Biochemist: The target is Ferredoxin 1: MTFVVTDNCIKCKYTDCVEVCPVDCFYEGPNFLVIHPDECIDCALCEPECPAQAIFSEDEVPEDQQEFIELNADLAEVWPNITEKKDALADAEEWDGVKDKLQYLER

The starting design is a 91-residue minibinder: SSEERRRIFRKYREKIESLERKPENEEKIEKMLIKLEIMEEGGFDLEIAEELIELAMIVLFRDEDEEVRELMKEVLMDMMRMYKAERRANQ

Structure prediction before any mutation:
């Protein structure tokens, strides 16, 4: 079982989760993060560390956000690995809590 | 700070010392205590921290006791933060 980065991370990209991942299974795009489902060891350390509360266990992903499960797996195959925390995006606080941000995802 | 890190090492050494020992984890717990004591006395060390992280992960996934599992997650979070910060400083 894996963890999944979901909608609220889009346009925020706080990256606090990356700092505590012992296997470095996060991959980054311009305004989003994803978890590689095969590299994740299910330790749950990242979930409470996300300021946007965007990370869920696969079986706890909200019903209206299930498409993020496959999105994480797909993007983790093409996006670069991120192993250390970075500054959040400049407008993170403005976008934190905004709904339905998938339309703004930058690939 | 060195003093803040020393407090963290002491905190976890004391908490881990108080755990009920089980055959499945006894050896790993004793190794963790030694590494925490070394860093409490001598300061943070990347190699010792890597070994502690590995031990904590093994205990986390073997032990069914929720109290033990939560403690291992706390240890891992603090150690990962120190480890990555120190790794950056050495680059």

Where do they meet?

Structural biologist: Structures and outcomes here are all computed, with nothing measured in a lab. The binder's helices 3 and 4 cover a largely nonpolar target patch of Val20, Pro22, Ile41, Cys43 and Leu45. Basic side chains on helix 4 reach the target's acidic Glu19, Asp24, Glu49 and Glu84.

Biochemist: What's the binding verdict on K84H+A85K?

Structural biologist: Unfavorable: much weaker predicted binding. Binder Lys84 forms a salt bridge with target Asp24 and hydrogen-bonds to the backbone of Val18, Cys21 and Thr83, while binder Ala85 only grazes target Glu19. The variant cannot be placed reliably. Shorter, mostly neutral histidine may miss lysine's partners, though either mutation could contribute.

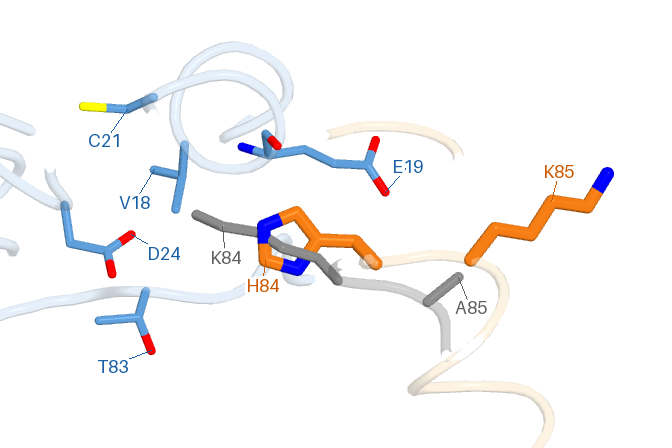
K84H+A85K near target Val18, Cys21, Asp24 and Thr83, with old side chains gray, new ones orange and target residues blue. These views use one predicted model apiece and draw its polar contacts as dashes; some don't hold up in repeat predictions, and the text doesn't count them.

Biochemist: Judge M57L: does binding drop?

Structural biologist: No, it is predicted to climb. Both methionine and leucine rest against target Pro22 from binder helix 3. The less flexible leucine may fit that ring better. This variant becomes the current lead.

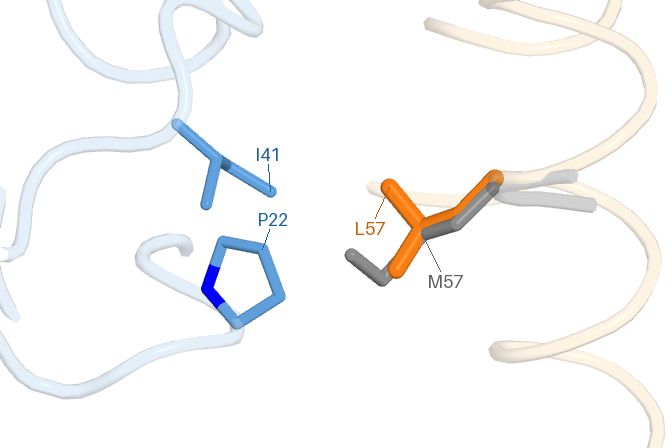
M57L beside target Pro22 and Ile41.

Biochemist: Is K73M+R88L, added to that lead, a stronger binder?

Structural biologist: No, it's predicted to be far weaker. In the lead, Lys73 lies against target Leu45, and Arg88 pairs with target Glu19 and Glu84. The variant lacks both positive charges and has no dependable binding mode.

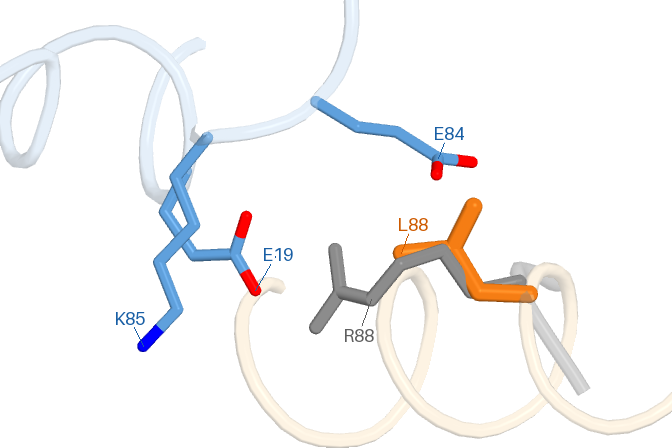
R88L overlaid on the lead's pose, near target Glu19, Glu84 and Lys85.

Biochemist: Would K73M alone make the binder better?

Structural biologist: Probably not; it looks far worse in the prediction. Even with binder Arg88 intact, the placement becomes uncertain. Methionine should be able to cover target Leu45, so I infer that lysine's charge matters near this acidic protein.

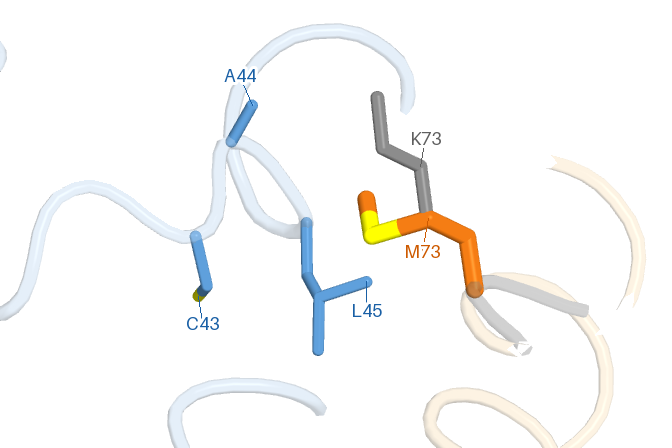
K73M overlaid on the lead's pose, near target Cys43, Ala44 and Leu45.

Biochemist: Is K84N+R88W expected to keep, gain or lose binding?

Structural biologist: It is expected to lose a great deal. Neither asparagine nor tryptophan can replace the salt bridges these helix 4 positions make to target Asp24, Glu19 and Glu84. That may be why no convincing complex emerges.

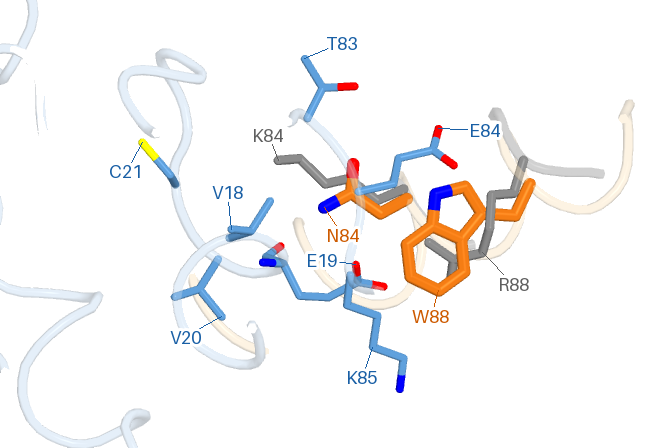
K84N+R88W overlaid on the lead's pose, near target Val18, Glu19, Thr83 and Glu84.

Biochemist: Say whether L57K+K84R raises binding.

Structural biologist: It doesn't; predicted binding falls sharply. A charge replaces the leucine against target Pro22, and a broader group replaces the lysine tip at target Asp24. Either could be disruptive, and the new contacts are too uncertain to read.

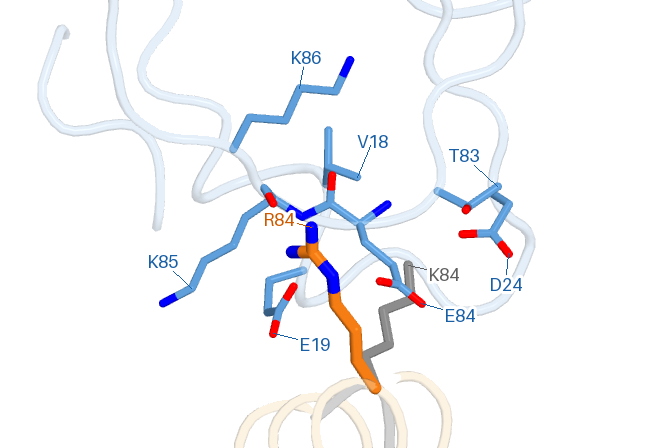
K84R overlaid on the lead's pose, near target Val18, Glu19, Asp24 and Thr83.

Biochemist: What's the verdict on R87E?

Structural biologist: Unfavorable: weaker modelled binding. In the current lead, Arg87 bridges to target Asp24 and Glu84 and hydrogen-bonds to the Thr83 backbone. Glutamate, presumably repelled by those acids, makes no lasting contact. Binder Arg88 also loses its bridge to target Glu84.

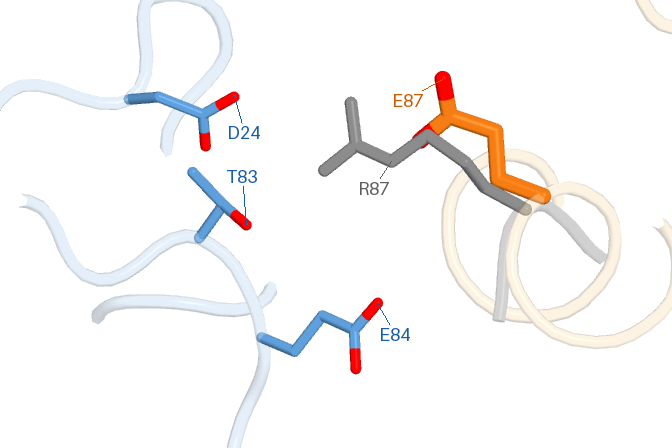
R87E beside target Asp24, Thr83 and Glu84.

Biochemist: Judge K84R by itself: does binding drop?

Structural biologist: Yes, it drops steeply in the prediction. The charge is preserved, yet the binder finds no reliable seat. Lysine's compact ammonium group probably fits among the backbone carbonyls of target Val18, Cys21 and Thr83 in a way that arginine's flat guanidinium cannot.

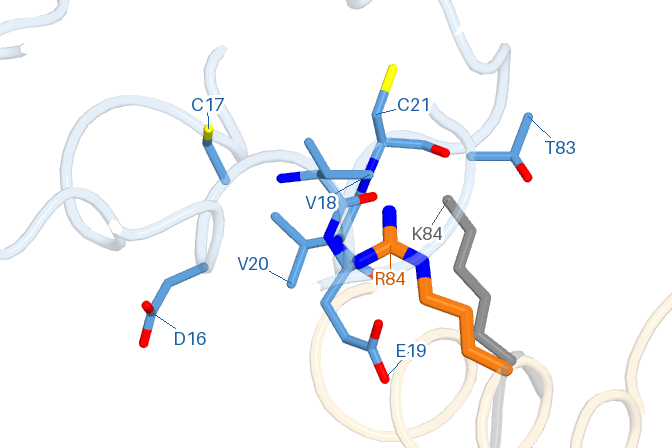
K84R overlaid on the lead's pose, near target Val18, Cys21 and Thr83.

Biochemist: Is M82F+K84R a stronger binder?

Structural biologist: No, it's computed to be much weaker. Binder Met82 has no persistent target contact, and phenylalanine there fails to compensate for replacing binder Lys84. The complex remains ill defined.

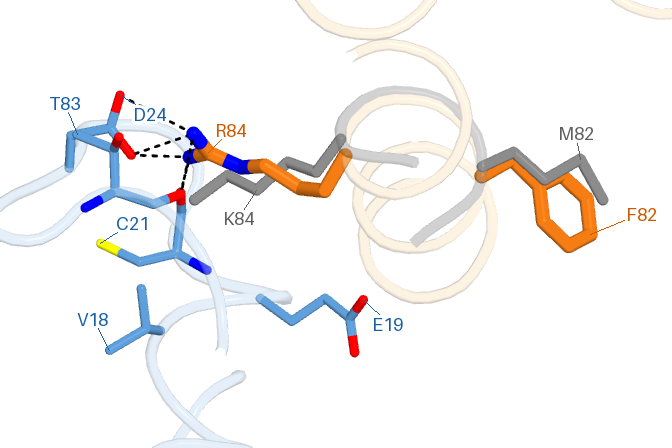
M82F+K84R with target Val18, Cys21, Asp24 and Thr83.

Biochemist: Would F61Y improve the binder?

Structural biologist: Probably not; the prediction is far worse. Phe61, on binder helix 3, lies across target Ile41, Asp42 and Cys43. Tyrosine gains a hydrogen bond to the Ile41 backbone but keeps only the Ile41 packing, and binder Arg87 loses its bridge to target Asp24. Accommodating the hydroxyl may displace the ring.

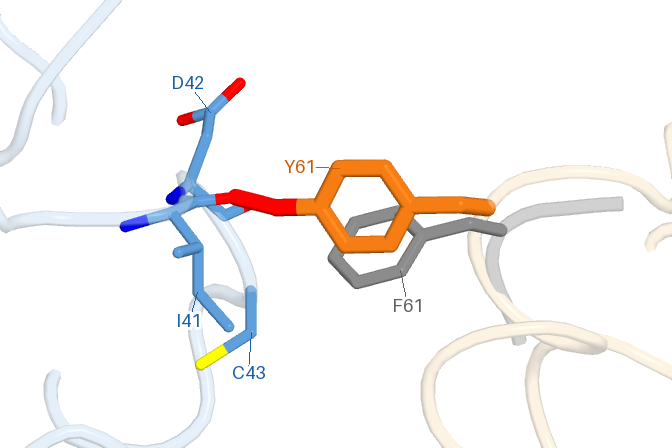
F61Y beside target Ile41, Asp42 and Cys43.

Biochemist: Should L60Y+F61Y keep, gain or lose binding?

Structural biologist: It is predicted to lose heavily. Binder Leu60 only brushes target Cys43, and tyrosine there merely skims Asp42 and Cys43. Binder Tyr61 again holds only target Ile41, while binder Met77 and Arg81 lose contact with target Val20.

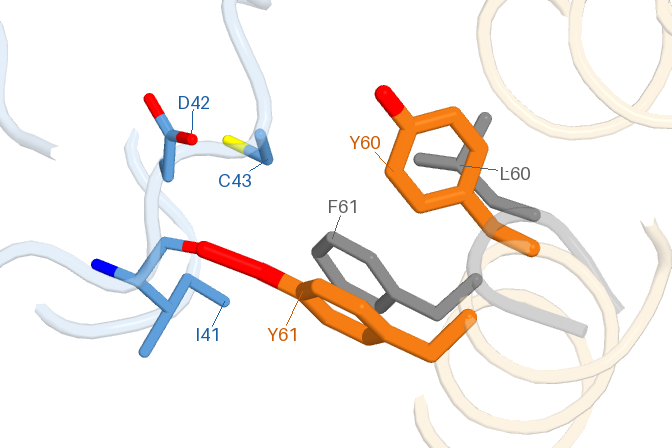
L60Y+F61Y beside target Ile41, Asp42 and Cys43.

Biochemist: Say whether L57W+R81K raises binding.

Structural biologist: It doesn't; it greatly lowers modelled binding. Tryptophan may crowd target Pro22, where leucine fits. Lysine may not reproduce binder Arg81's salt bridge to target Glu49 and its contact with Val20. The placement is unreliable, and I can't separate the two effects.

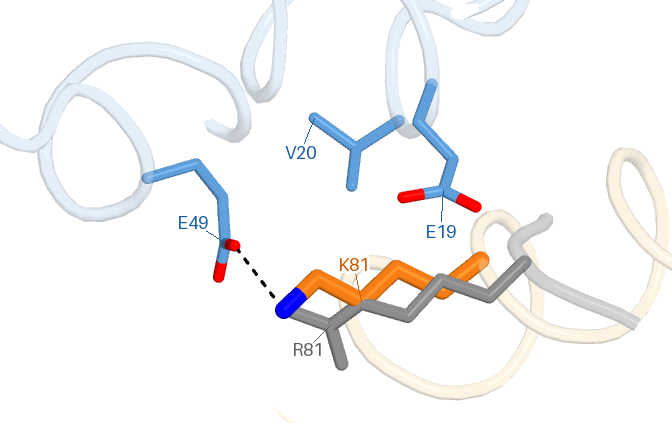
R81K beside target Glu19, Val20 and Glu49.

Biochemist: What's the binding verdict on R87N?

Structural biologist: Unfavorable: binding is expected to weaken. Asparagine gives up arginine's contacts with target Asp24, Thr83 and Glu84, and binder Arg88 again loses its Glu84 bridge. Since a neutral residue also hurts, the missing arginine probably explains more than repulsion does.

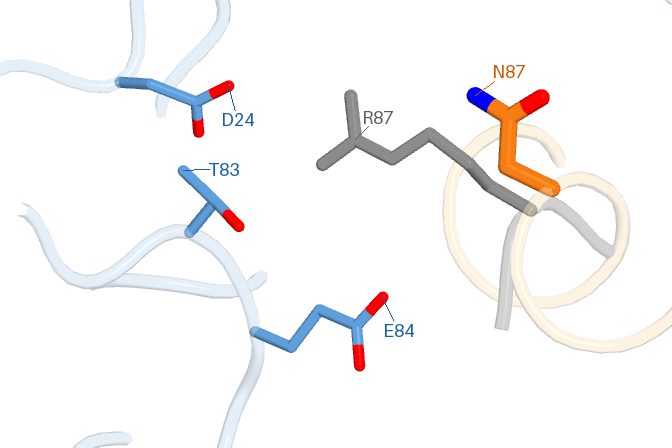
R87N beside target Asp24, Thr83 and Glu84.

Biochemist: Judge F61H+R87N: does binding drop?

Structural biologist: Yes, a large drop is predicted, with no trustworthy arrangement of the two proteins. R87N is already costly alone. Histidine, smaller and more polar than phenylalanine, probably adds to the damage by covering target Ile41, Asp42 and Cys43 poorly.

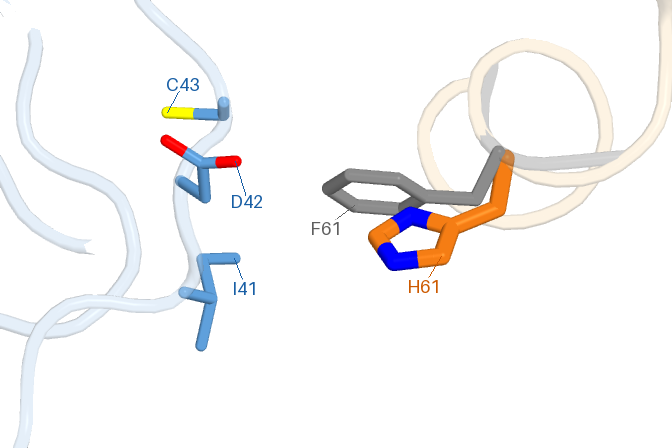
F61H overlaid on the lead's pose, near target Ile41, Asp42 and Cys43.

Biochemist: Is L76P+R81M a stronger binder?

Structural biologist: No, it's predicted to be much weaker, and its position on the target is unclear. Proline replaces a leucine touching target Leu45 and may kink binder helix 4, while methionine cannot keep arginine's salt bridge to target Glu49. Either could be responsible.

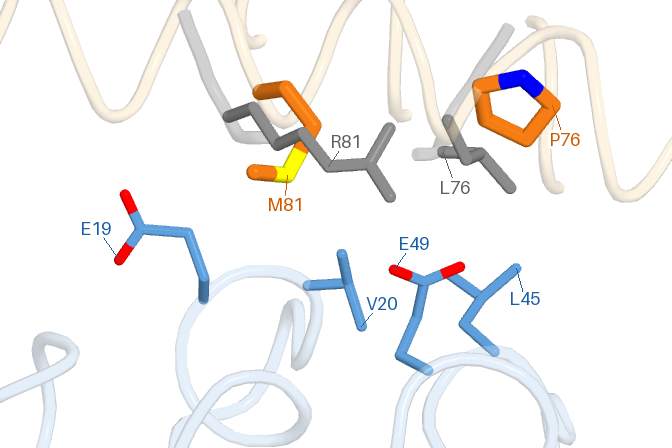
L76P+R81M overlaid on the lead's pose, near target Val20, Leu45 and Glu49.

Biochemist: Would K73I make the binder better?

Structural biologist: Probably not; a large loss is expected. Isoleucine still touches target Leu45, although binder Arg81 slips off target Val20. Those contacts hardly explain the size of the effect, but together with K73M it suggests that lysine supplies more than packing.

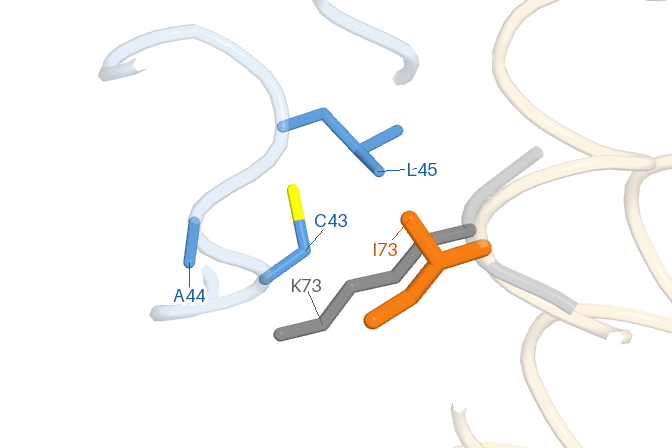
K73I beside target Cys43, Ala44 and Leu45.

Biochemist: Is L76Y+R87Y likely to keep, gain or lose binding?

Structural biologist: It is expected to lose a lot. In the current lead, Leu76 rests on target Leu45, and Arg87 engages target Asp24, Thr83 and Glu84. Tyrosine may be too bulky at binder position 76, and it cannot supply the positive charge at 87. The variant settles into no clear complex, so neither mutation's share is certain.

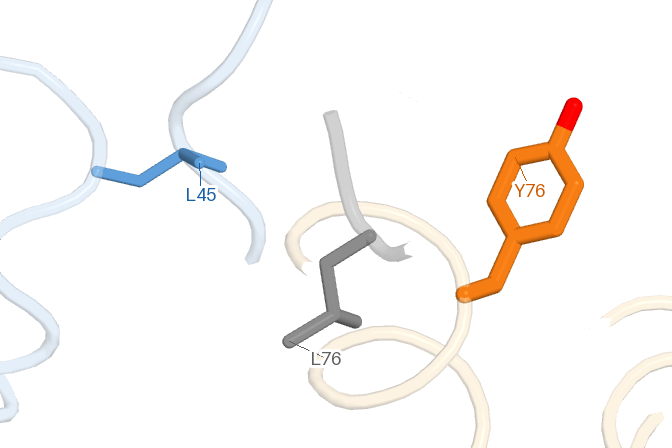
L76Y beside target Leu45.

Biochemist: Say whether F9L+L52F raises binding.

Structural biologist: It does, in the prediction. Neither position 9 on binder helix 1 nor position 52 on helix 3 steadily touches the target, before or after, so contacts don't explain the gain. The binder's internal packing may change. Both mutations join M57L in the current lead.

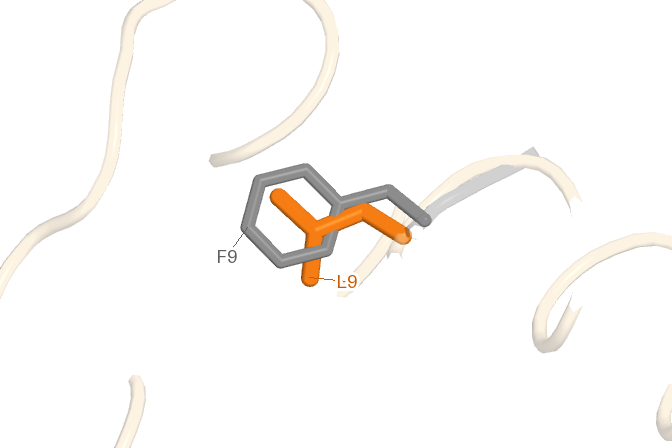
F9L, with no target residue close enough to be drawn.

Biochemist: What's the verdict on K28M+M77R?

Structural biologist: Favorable: much stronger predicted binding. On binder helix 4, Arg77 retains methionine's packing against target Val20, Leu45 and Glu49. It adds contact with Pro48, hydrogen bonds to the Ala44 and Leu45 backbone, and a salt bridge to Glu49. Binder Leu60 also settles against target Cys43, and binder Arg81 against target Glu19. Position 28, on binder helix 2, has no stable target contact with either side chain. Arginine is therefore the plausible contributor, but no variant isolates it. Both mutations are kept.

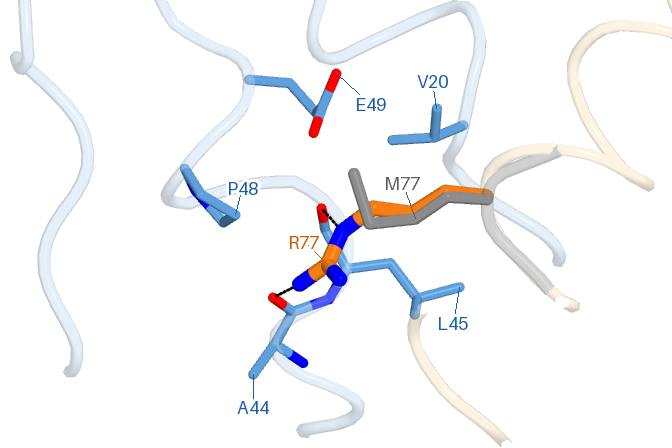
M77R beside target Val20, Ala44, Leu45, Pro48 and Glu49.

Biochemist: Which design is best overall?

Structural biologist: F9L+K28M+L52F+M57L+M77R, which has a confidently modelled interface and is predicted to bind far better than the start: SSEERRRILRKYREKIESLERKPENEEMIEKMLIKLEIMEEGGFDLEIAEEFIELALIVLFRDEDEEVRELMKEVLRDMMRMYKAERRANQ

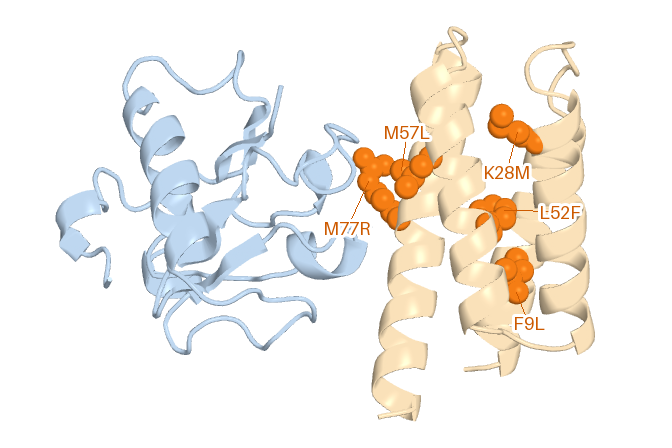
The final complex, with the target pale blue, the binder pale orange and side chains that differ from the start as orange spheres.

Biochemist: What does this target want from a binder?

Structural biologist: The predictions favor a closely fitted nonpolar center with positive charges around it. In the center, binder Leu57 and Met80 cover target Pro22, binder Leu60 and Phe61 meet the target's Ile41 to Cys43 loop, and binder Leu76 rests on target Leu45.

Along binder helix 4, they favor lysine at 73, and specifically lysine at 84 to reach the target's backbone carbonyls and Asp24. Arginines at 77 and 81 pair with target Glu49, those at 87 and 88 pair with target Glu84, and Arg88 also reaches target Glu19.

They argue against removing these charges, adding a hydroxyl to binder Phe61, or assuming that arginine can stand in for lysine. Bulk or charge at binder position 57, and proline or tyrosine at 76, also look risky, though that evidence comes only from paired mutations.